Substitutions in a nanobody directed at an Acetobacteraceae DUF4170 protein

The target is a DUF4170 domain-containing protein from Acetobacteraceae: MNDPLASREIWVVWGGIFRDTSFTDLEAGTEELHGPFHSLADAEKVWLERMRRMVDIASHRLFVLRAVPAAGNTP

The starting nanobody, numbered sequentially along its chain, is: QVQLVESGGGLVQAGGSLRLSCAASGSGLDFILMGWYRQAPGKQREVVATSTSTGITEYADSVKGRFTISRDNDKNTVDLQMNNLKPEDTADYYCRAENMNIEAPELDYWGQGTQVTVSS

Predicted starting complex, target first:
Amino acid sequence: MNDPLASREIWVVWGGIFRDTSFTDLEAGTEELHGPFHSLADAEKVWLERMRRMVDIASHRLFVLRAVPAAGNTP
Amino acid sequence: QVQLVESGGGLVQAGGSLRLSCAASGSGLDFILMGWYRQAPGKQREVVATSTSTGITEYADSVKGRFTISRDNDKNTVDLQMNNLKPEDTADYYCRAENMNIEAPELDYWGQGTQVTVSS
Repeated sequence: MNDPLASREIWVVWGGIFRDTSFTDLEAGTEELHGPFHSLADAEKVWLERMRRMVDIASHRLFVLRAVPAAGNTP
Repeated sequence: QVQLVESGGGLVQAGGSLRLSCAASGSGLDFILMGWYRQAPGKQREVVATSTSTGITEYADSVKGRFTISRDNDKNTVDLQMNNLKPEDTADYYCRAENMNIEAPELDYWGQGTQVTVSS
């Protein structure tokens, strides 16, 4: 994209190896973070590649996350 | 509270075609990946085809060039067009969806399956 302000979207791929397949408790030292990406498609490409590479580890999971401004974002 | 419902299975002669459809219903239908898996009797479930929400697709080698996955994010459906079917494609076919949202109460959903039988 040639417009320097066309996309202010920031995406990351985050996760790692969890304690079990409920994917609620991340094992220490296994966290991985990829990005930033400025489109969902770019984040998905990395997500897919990493998930395929780690397919033999059932407790490995990655998530695609969009960054939002901090102000006023508490649920 | 997400449900996946498959349809379109049946009996078809070798060389024929079928189109499978999977519709997601419920709330929070924000899936990073939707796809089709299959399981033949006595075999392990295997991936057939998957599609990300932006249309990045992957296929098992055994179906490349014969099967086409398509996804409609507005309708929350994923379809599998199966052409030039072979007896070895006989299996139960399952729809799967993976939730994008880290805070979703469930991350993986499976349909009930639809049977495809390819006669020689």

All structures and effects on binding described here are computer predictions, not measurements.

The first mutant, p.Met100Arg + p.Asn101Gly in CDR3, is predicted to strengthen binding. Met100 lay against Leu40 on the target's helix, whereas Arg100 rests on the target's strand residues Trp11 and Val64 and hydrogen-bonds to the Val64 backbone through both main chain and side chain. Asn101 had no steady contact, and Gly101 only grazes target residues 63 to 65. A flexible glycine may help its neighbour reach the strand, although neither substitution can be credited alone. The pair becomes the running best.

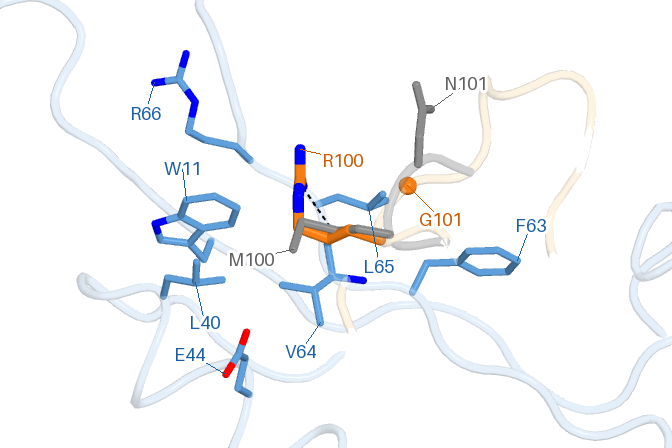
Mutant p.Met100Arg + p.Asn101Gly near target Trp11, Leu40 and Val64, with old side chains gray, new ones orange and target residues blue. Only one of the repeated predictions is pictured each time, with dashes for its possible hydrogen bonds; the discussion ignores those that don't recur across predictions.

Further along CDR3, p.Leu107Asn leaves predicted binding about the same. Leu107 touches the target's Phe23, Arg61 and Phe63 and forms a backbone hydrogen bond to Arg61, while the polar asparagine keeps only Phe23. The lost contacts apparently count for little, and leucine stays.

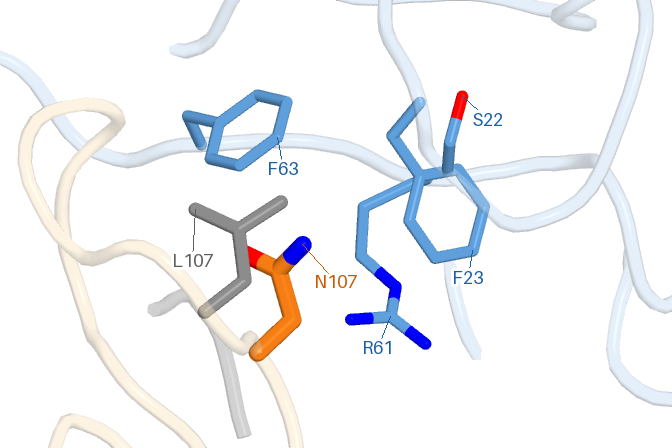
Substitution p.Leu107Asn with target Phe23, Arg61 and Phe63.

In CDR2, p.Thr50Asn ranks level with the running best and is not kept. Both side chains merely brush the target's Arg52. The binder's Arg100 trades its strand contacts for a salt bridge with target Glu44, so its modelled position can shift without an evident cost.

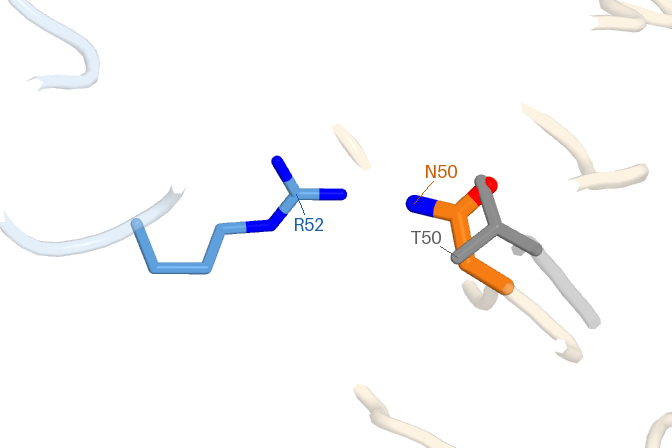
Substitution p.Thr50Asn beside target Arg52.

The mutant p.Glu58Asp + p.Asn99Asp is predicted to weaken binding. In CDR2, the shorter Asp58 preserves the salt bridge to target Arg52 but loses the glutamate's packing against Leu48 and Arg52. In CDR3, Asp99 gives up a faint contact with target Arg61, and Arg100 again turns to target Glu44. Either substitution could be responsible.

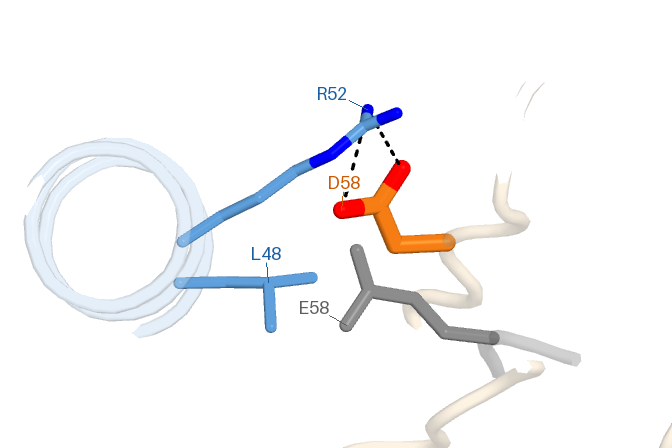
Substitution p.Glu58Asp with target Leu48 and Arg52.

With p.Gly101Ile, the design ranks lower. Isoleucine makes no steady contact where glycine skimmed the target strand, and the binder's Arg100 loses its main-chain hydrogen bond with target Val64. That bond was also absent in the starting design, with Asn101, which suggests that glycine lets the loop lie close to the strand.

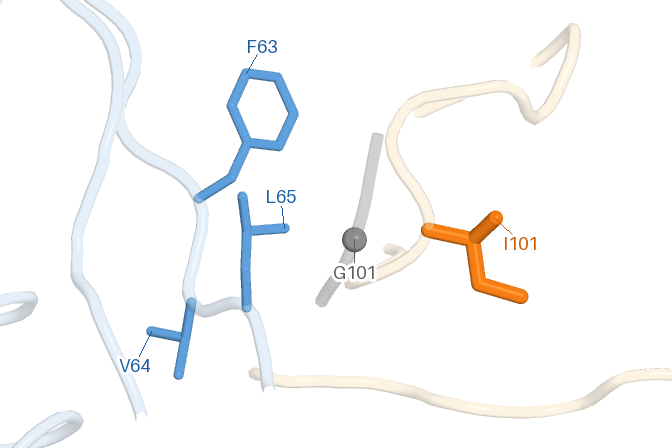
Substitution p.Gly101Ile alongside target Phe63, Val64 and Leu65.

The combination p.Glu58Met + p.Asn99Lys is predicted to destabilize the complex. Met58 retains the packing against target Leu48 and Arg52 but cannot form the salt bridge. Lys99 brings a positive charge near target Arg61, though it hardly touches it, and the binder's Arg100 loses its side-chain bond to the Val64 backbone. Glutamate may suit position 58 by supplying both reach and charge, but both mutants tested there also alter position 99.

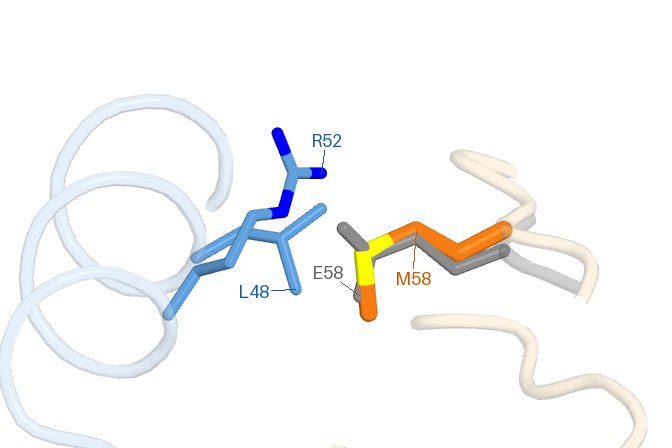
Substitution p.Glu58Met with target Leu48 and Arg52.

In CDR1, p.Ile32Leu is predicted to bind worse. Both isomers contact the target's Glu44, Trp47 and Val64, so the local contacts do not explain the result. The binder's Arg100 moves from the strand to target Leu40 and Glu44, but a similar move cost nothing in p.Thr50Asn. The precise shape of isoleucine may matter here.

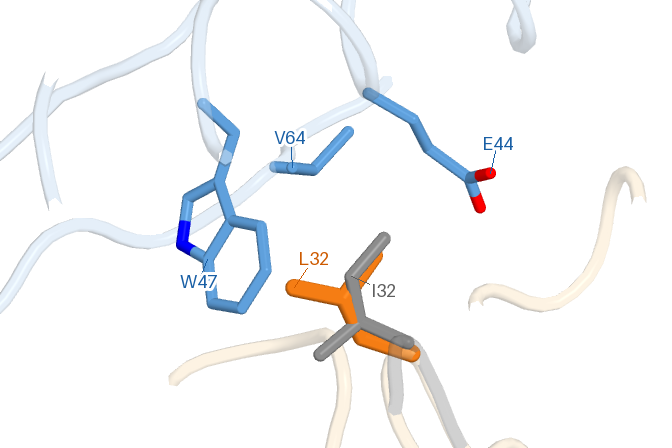
Substitution p.Ile32Leu among target Glu44, Trp47 and Val64.

The CDR2 substitution p.Ser53Met is predicted to boost binding. Serine hydrogen-bonded to target Glu44 through both its hydroxyl and its backbone. Methionine keeps the backbone bond and lays its long nonpolar side chain against target Leu40, while the binder's Thr52 gains contact with target Leu48 and Glu58 loses it. Covering Leu40 plausibly outweighs the lost hydroxyl bond, and Met53 joins the running best.

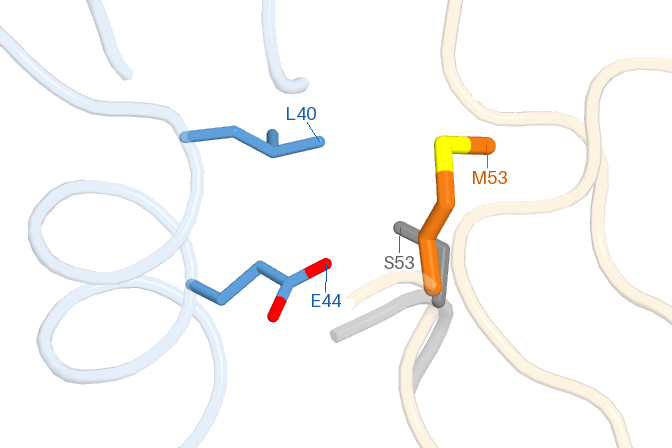
Substitution p.Ser53Met with target Leu40 and Glu44.

For p.Leu107Trp, the ranking is essentially unchanged. Tryptophan still meets the target's Phe23 and Phe63 and gains a hydrogen bond to the Ser22 backbone, but lets go of Arg61. The binder's Ile102 also picks up target Leu65. Position 107 seems tolerant of very different side chains, and leucine is retained.

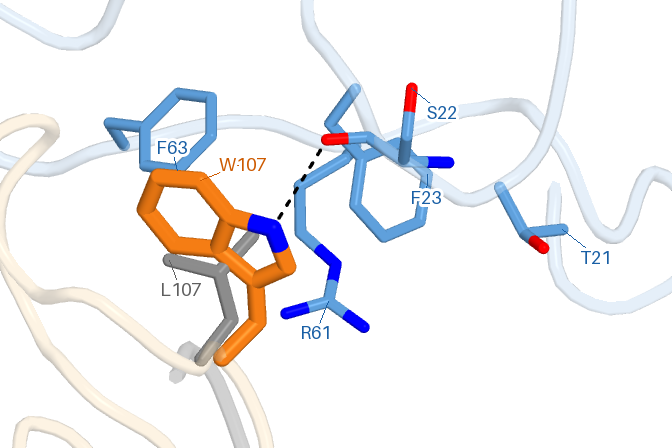
Substitution p.Leu107Trp near target Ser22, Phe23, Arg61 and Phe63.

The mutant p.Met53Ser + p.Arg100Ser ranks far lower. Ser53 regains its hydroxyl bond to target Glu44 but abandons Leu40. Ser100 still touches target Val64, without the hydrogen bonds or the reach to Trp11, and small gains elsewhere do not compensate. Serine at 53 has already ranked below methionine, and the size of this drop suggests that removing the arginine adds to the cost.

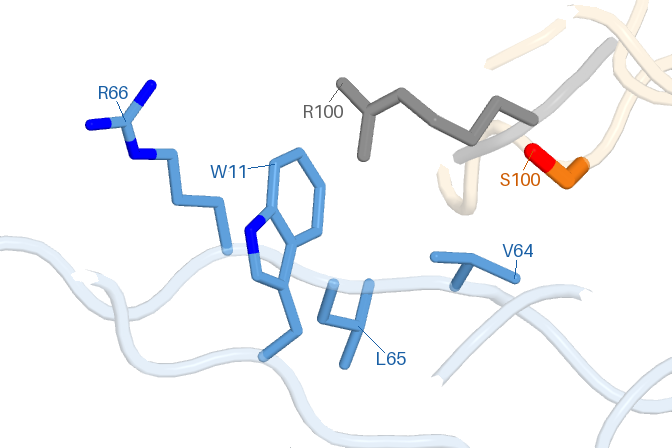
Substitution p.Arg100Ser with target Trp11 and Val64.

On its own, p.Arg100Gln is predicted to diminish binding. Glutamine only skirts the target's Phe63 and Val64, losing the Trp11 contact and the bonds to the Val64 backbone, although the binder's Asn99 gains a backbone bond to target Arg61. This isolates the value of arginine, probably its length and its hydrogen-donating tip.

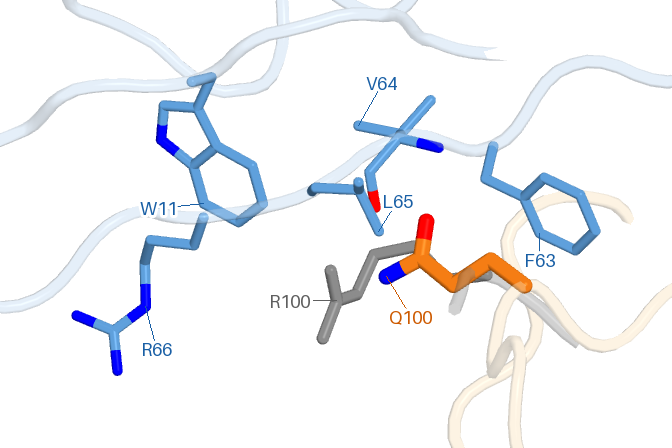
Substitution p.Arg100Gln near target Trp11, Phe63 and Val64.

The pair p.Asn99Tyr + p.Arg100Asp is predicted to bind worse. Tyr99 makes a backbone hydrogen bond to target Arg61. Asp100 sits against target Phe63 and Val64 and still bonds to the Val64 backbone, but lacks the main-chain pairing and the Trp11 contact. This fits a preference for arginine, though the tyrosine's share is unknown.

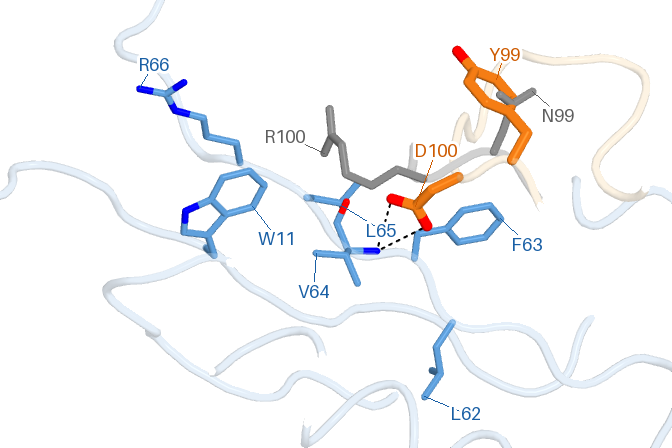
Mutant p.Asn99Tyr + p.Arg100Asp with target Trp11, Phe63 and Val64.

Back in CDR1, p.Ile32Val + p.Leu33Ile is predicted to weaken binding greatly. Both original residues lean on the target's Trp47, with Ile32 also reaching Glu44 and Val64. The mutant cannot be placed reliably on the target, so its contacts are unknown. Shortening one side chain and shifting the branch of the other may spoil the fit around the tryptophan.

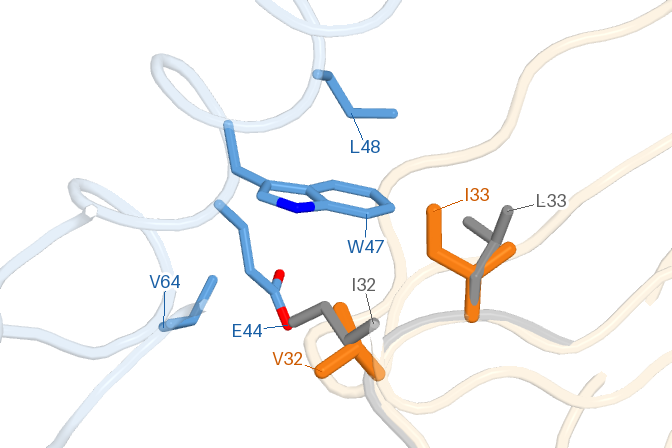
Mutant p.Ile32Val + p.Leu33Ile, laid onto the running best's pose, with target Glu44, Trp47 and Val64.

In CDR2, p.Thr54Ile is predicted to destabilize the complex severely. Thr54 nestles against Leu40, Ala41 and Glu44 of the target helix, bonding to Glu44 through both hydroxyl and backbone. No trustworthy arrangement emerges for the mutant, but isoleucine lacks the hydroxyl and probably adds more bulk than the site can take.

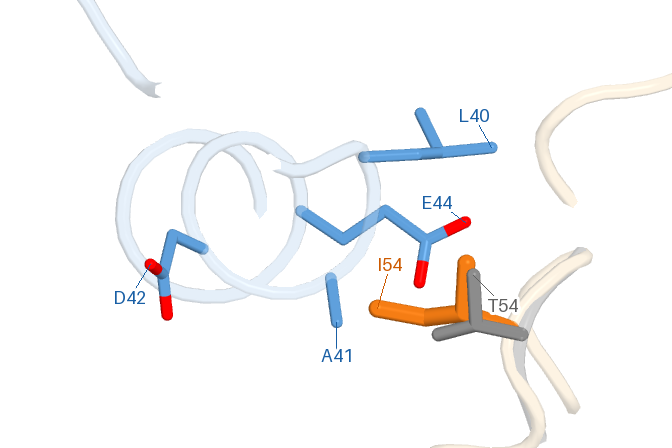
Substitution p.Thr54Ile, laid onto the running best's pose, with target Leu40, Ala41 and Glu44.

With p.Ile32Arg, the design ranks far lower, and its placement on the target is uncertain. Although target Glu44 offers a possible charge partner, a long, charged side chain is presumably ill suited to the space that isoleucine fills beside target Trp47 and Val64.

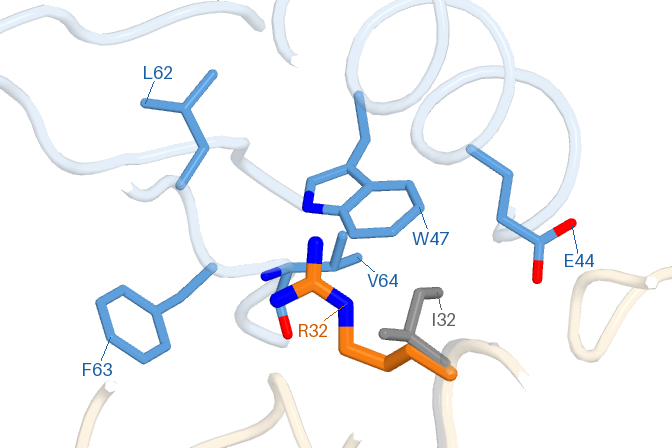
Substitution p.Ile32Arg, laid onto the running best's pose, with target Glu44, Trp47 and Val64.

The substitution p.Thr54Pro is predicted to diminish binding sharply, with no dependable model of the complex. Proline has neither the hydroxyl nor the backbone NH that threonine can offer target Glu44. Together with the isoleucine result, this points to a need for hydrogen-bond donation here.

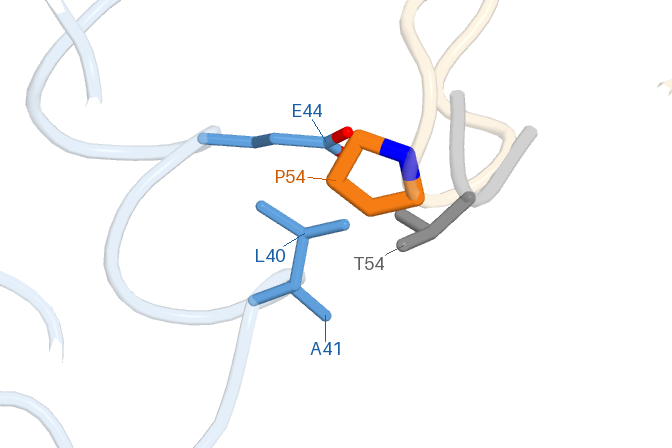
Substitution p.Thr54Pro, laid onto the running best's pose, with target Leu40, Ala41 and Glu44.

The mutant p.Ile56Val + p.Asp108Thr is predicted to bind much worse. In the running best, Ile56 of CDR2 covers the target's Lys45 and Leu48, and Asp108 of CDR3 forms a salt bridge with target Arg61. The mutant has no reliable pose. Reduced nonpolar contact, the missing charge or both could account for the loss.

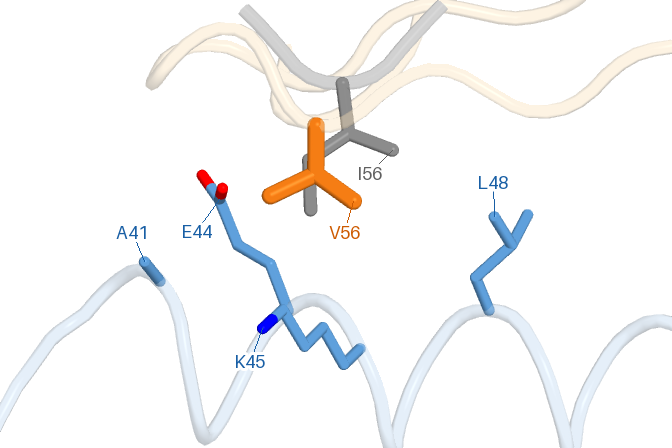
Substitution p.Ile56Val near target Lys45 and Leu48.

In CDR3, p.Ile102Pro is predicted to stabilize the complex. Proline rests on target Phe63, as isoleucine did, and the binder's Leu107 loses its packing against target Arg61, so the contacts do not explain the gain. The proline ring may hold the loop in a shape that suits the strand. Pro102 is carried into the running best.

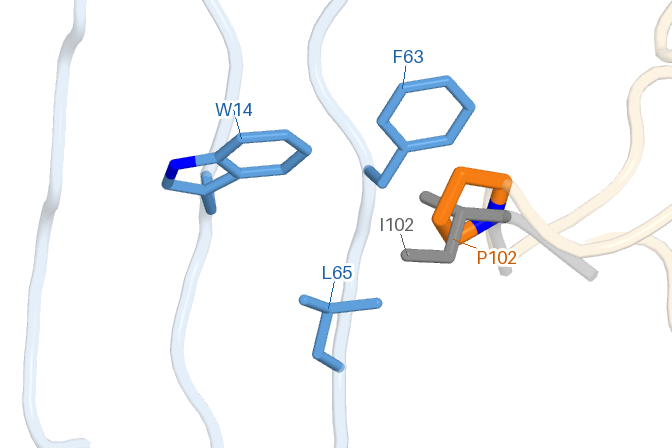
Substitution p.Ile102Pro with target Trp14, Phe63 and Leu65.

Also in CDR3, p.Glu98Val ranks far lower. Valine touches target Trp47 as glutamate does, but the binder's Glu58 loses its packing with target Arg52, and Leu107 its backbone bond to target Arg61. These changes seem too small to explain the drop. One possibility is that the glutamate offsets the positive charges of binder Arg96 and target Arg61, which lie close together.

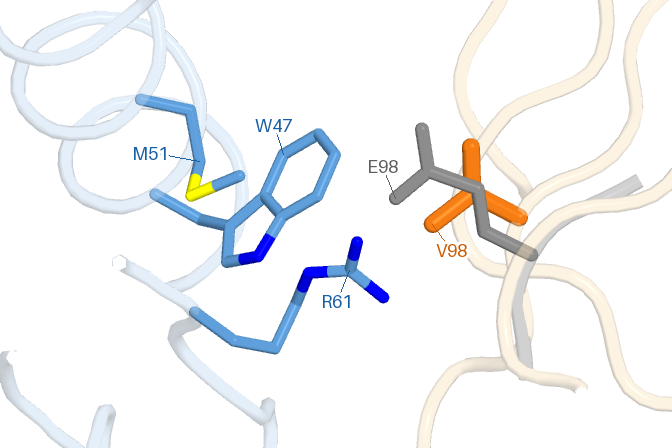
Substitution p.Glu98Val with target Trp47, Met51 and Arg61.

The best design overall carries p.Ser53Met + p.Met100Arg + p.Asn101Gly + p.Ile102Pro. It ranks far higher than the starting nanobody, and its interface is predicted with confidence. Its sequence is: QVQLVESGGGLVQAGGSLRLSCAASGSGLDFILMGWYRQAPGKQREVVATSTMTGITEYADSVKGRFTISRDNDKNTVDLQMNNLKPEDTADYYCRAENRGPEAPELDYWGQGTQVTVSS

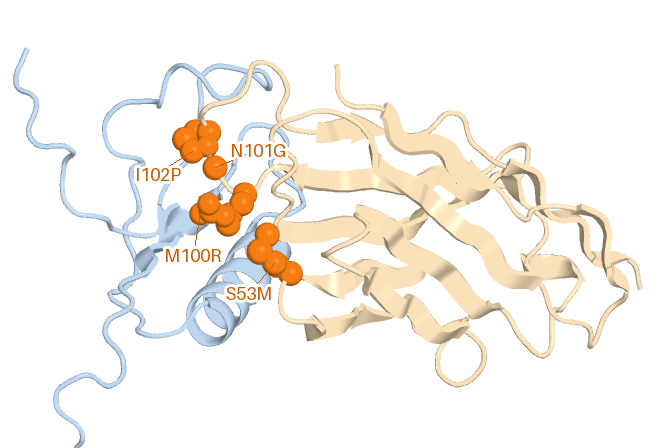
The final complex, with the target pale blue, the binder pale orange and side chains that differ from the start shown as orange spheres.

The predictions favor a binder that holds both the target's helix and its neighbouring strand. On the helix, target Glu44 calls for hydrogen-bond donors, supplied by binder Thr52, Thr54 and the backbone of residue 53, while target Leu40 suits a long nonpolar side chain such as Met53. Target Trp47 is best met by binder Ile32, Leu33 and Glu98. Along the strand, the favored CDR3 has arginine at 100 to reach target Trp11 and the Val64 backbone, glycine at 101, and proline at 102 against target Phe63. The acidic Glu58 and Asp108, facing target Arg52 and Arg61, and the nonpolar Ile56 appear worth keeping, though they were only changed in pairs. Binder positions 50 and 107 tolerate the alternatives tried. The predictions argue against reshaping or charging position 32, removing the hydroxyl at 54, replacing the glutamate at 98 with valine, shortening the side chain at 100, or adding bulk at 101.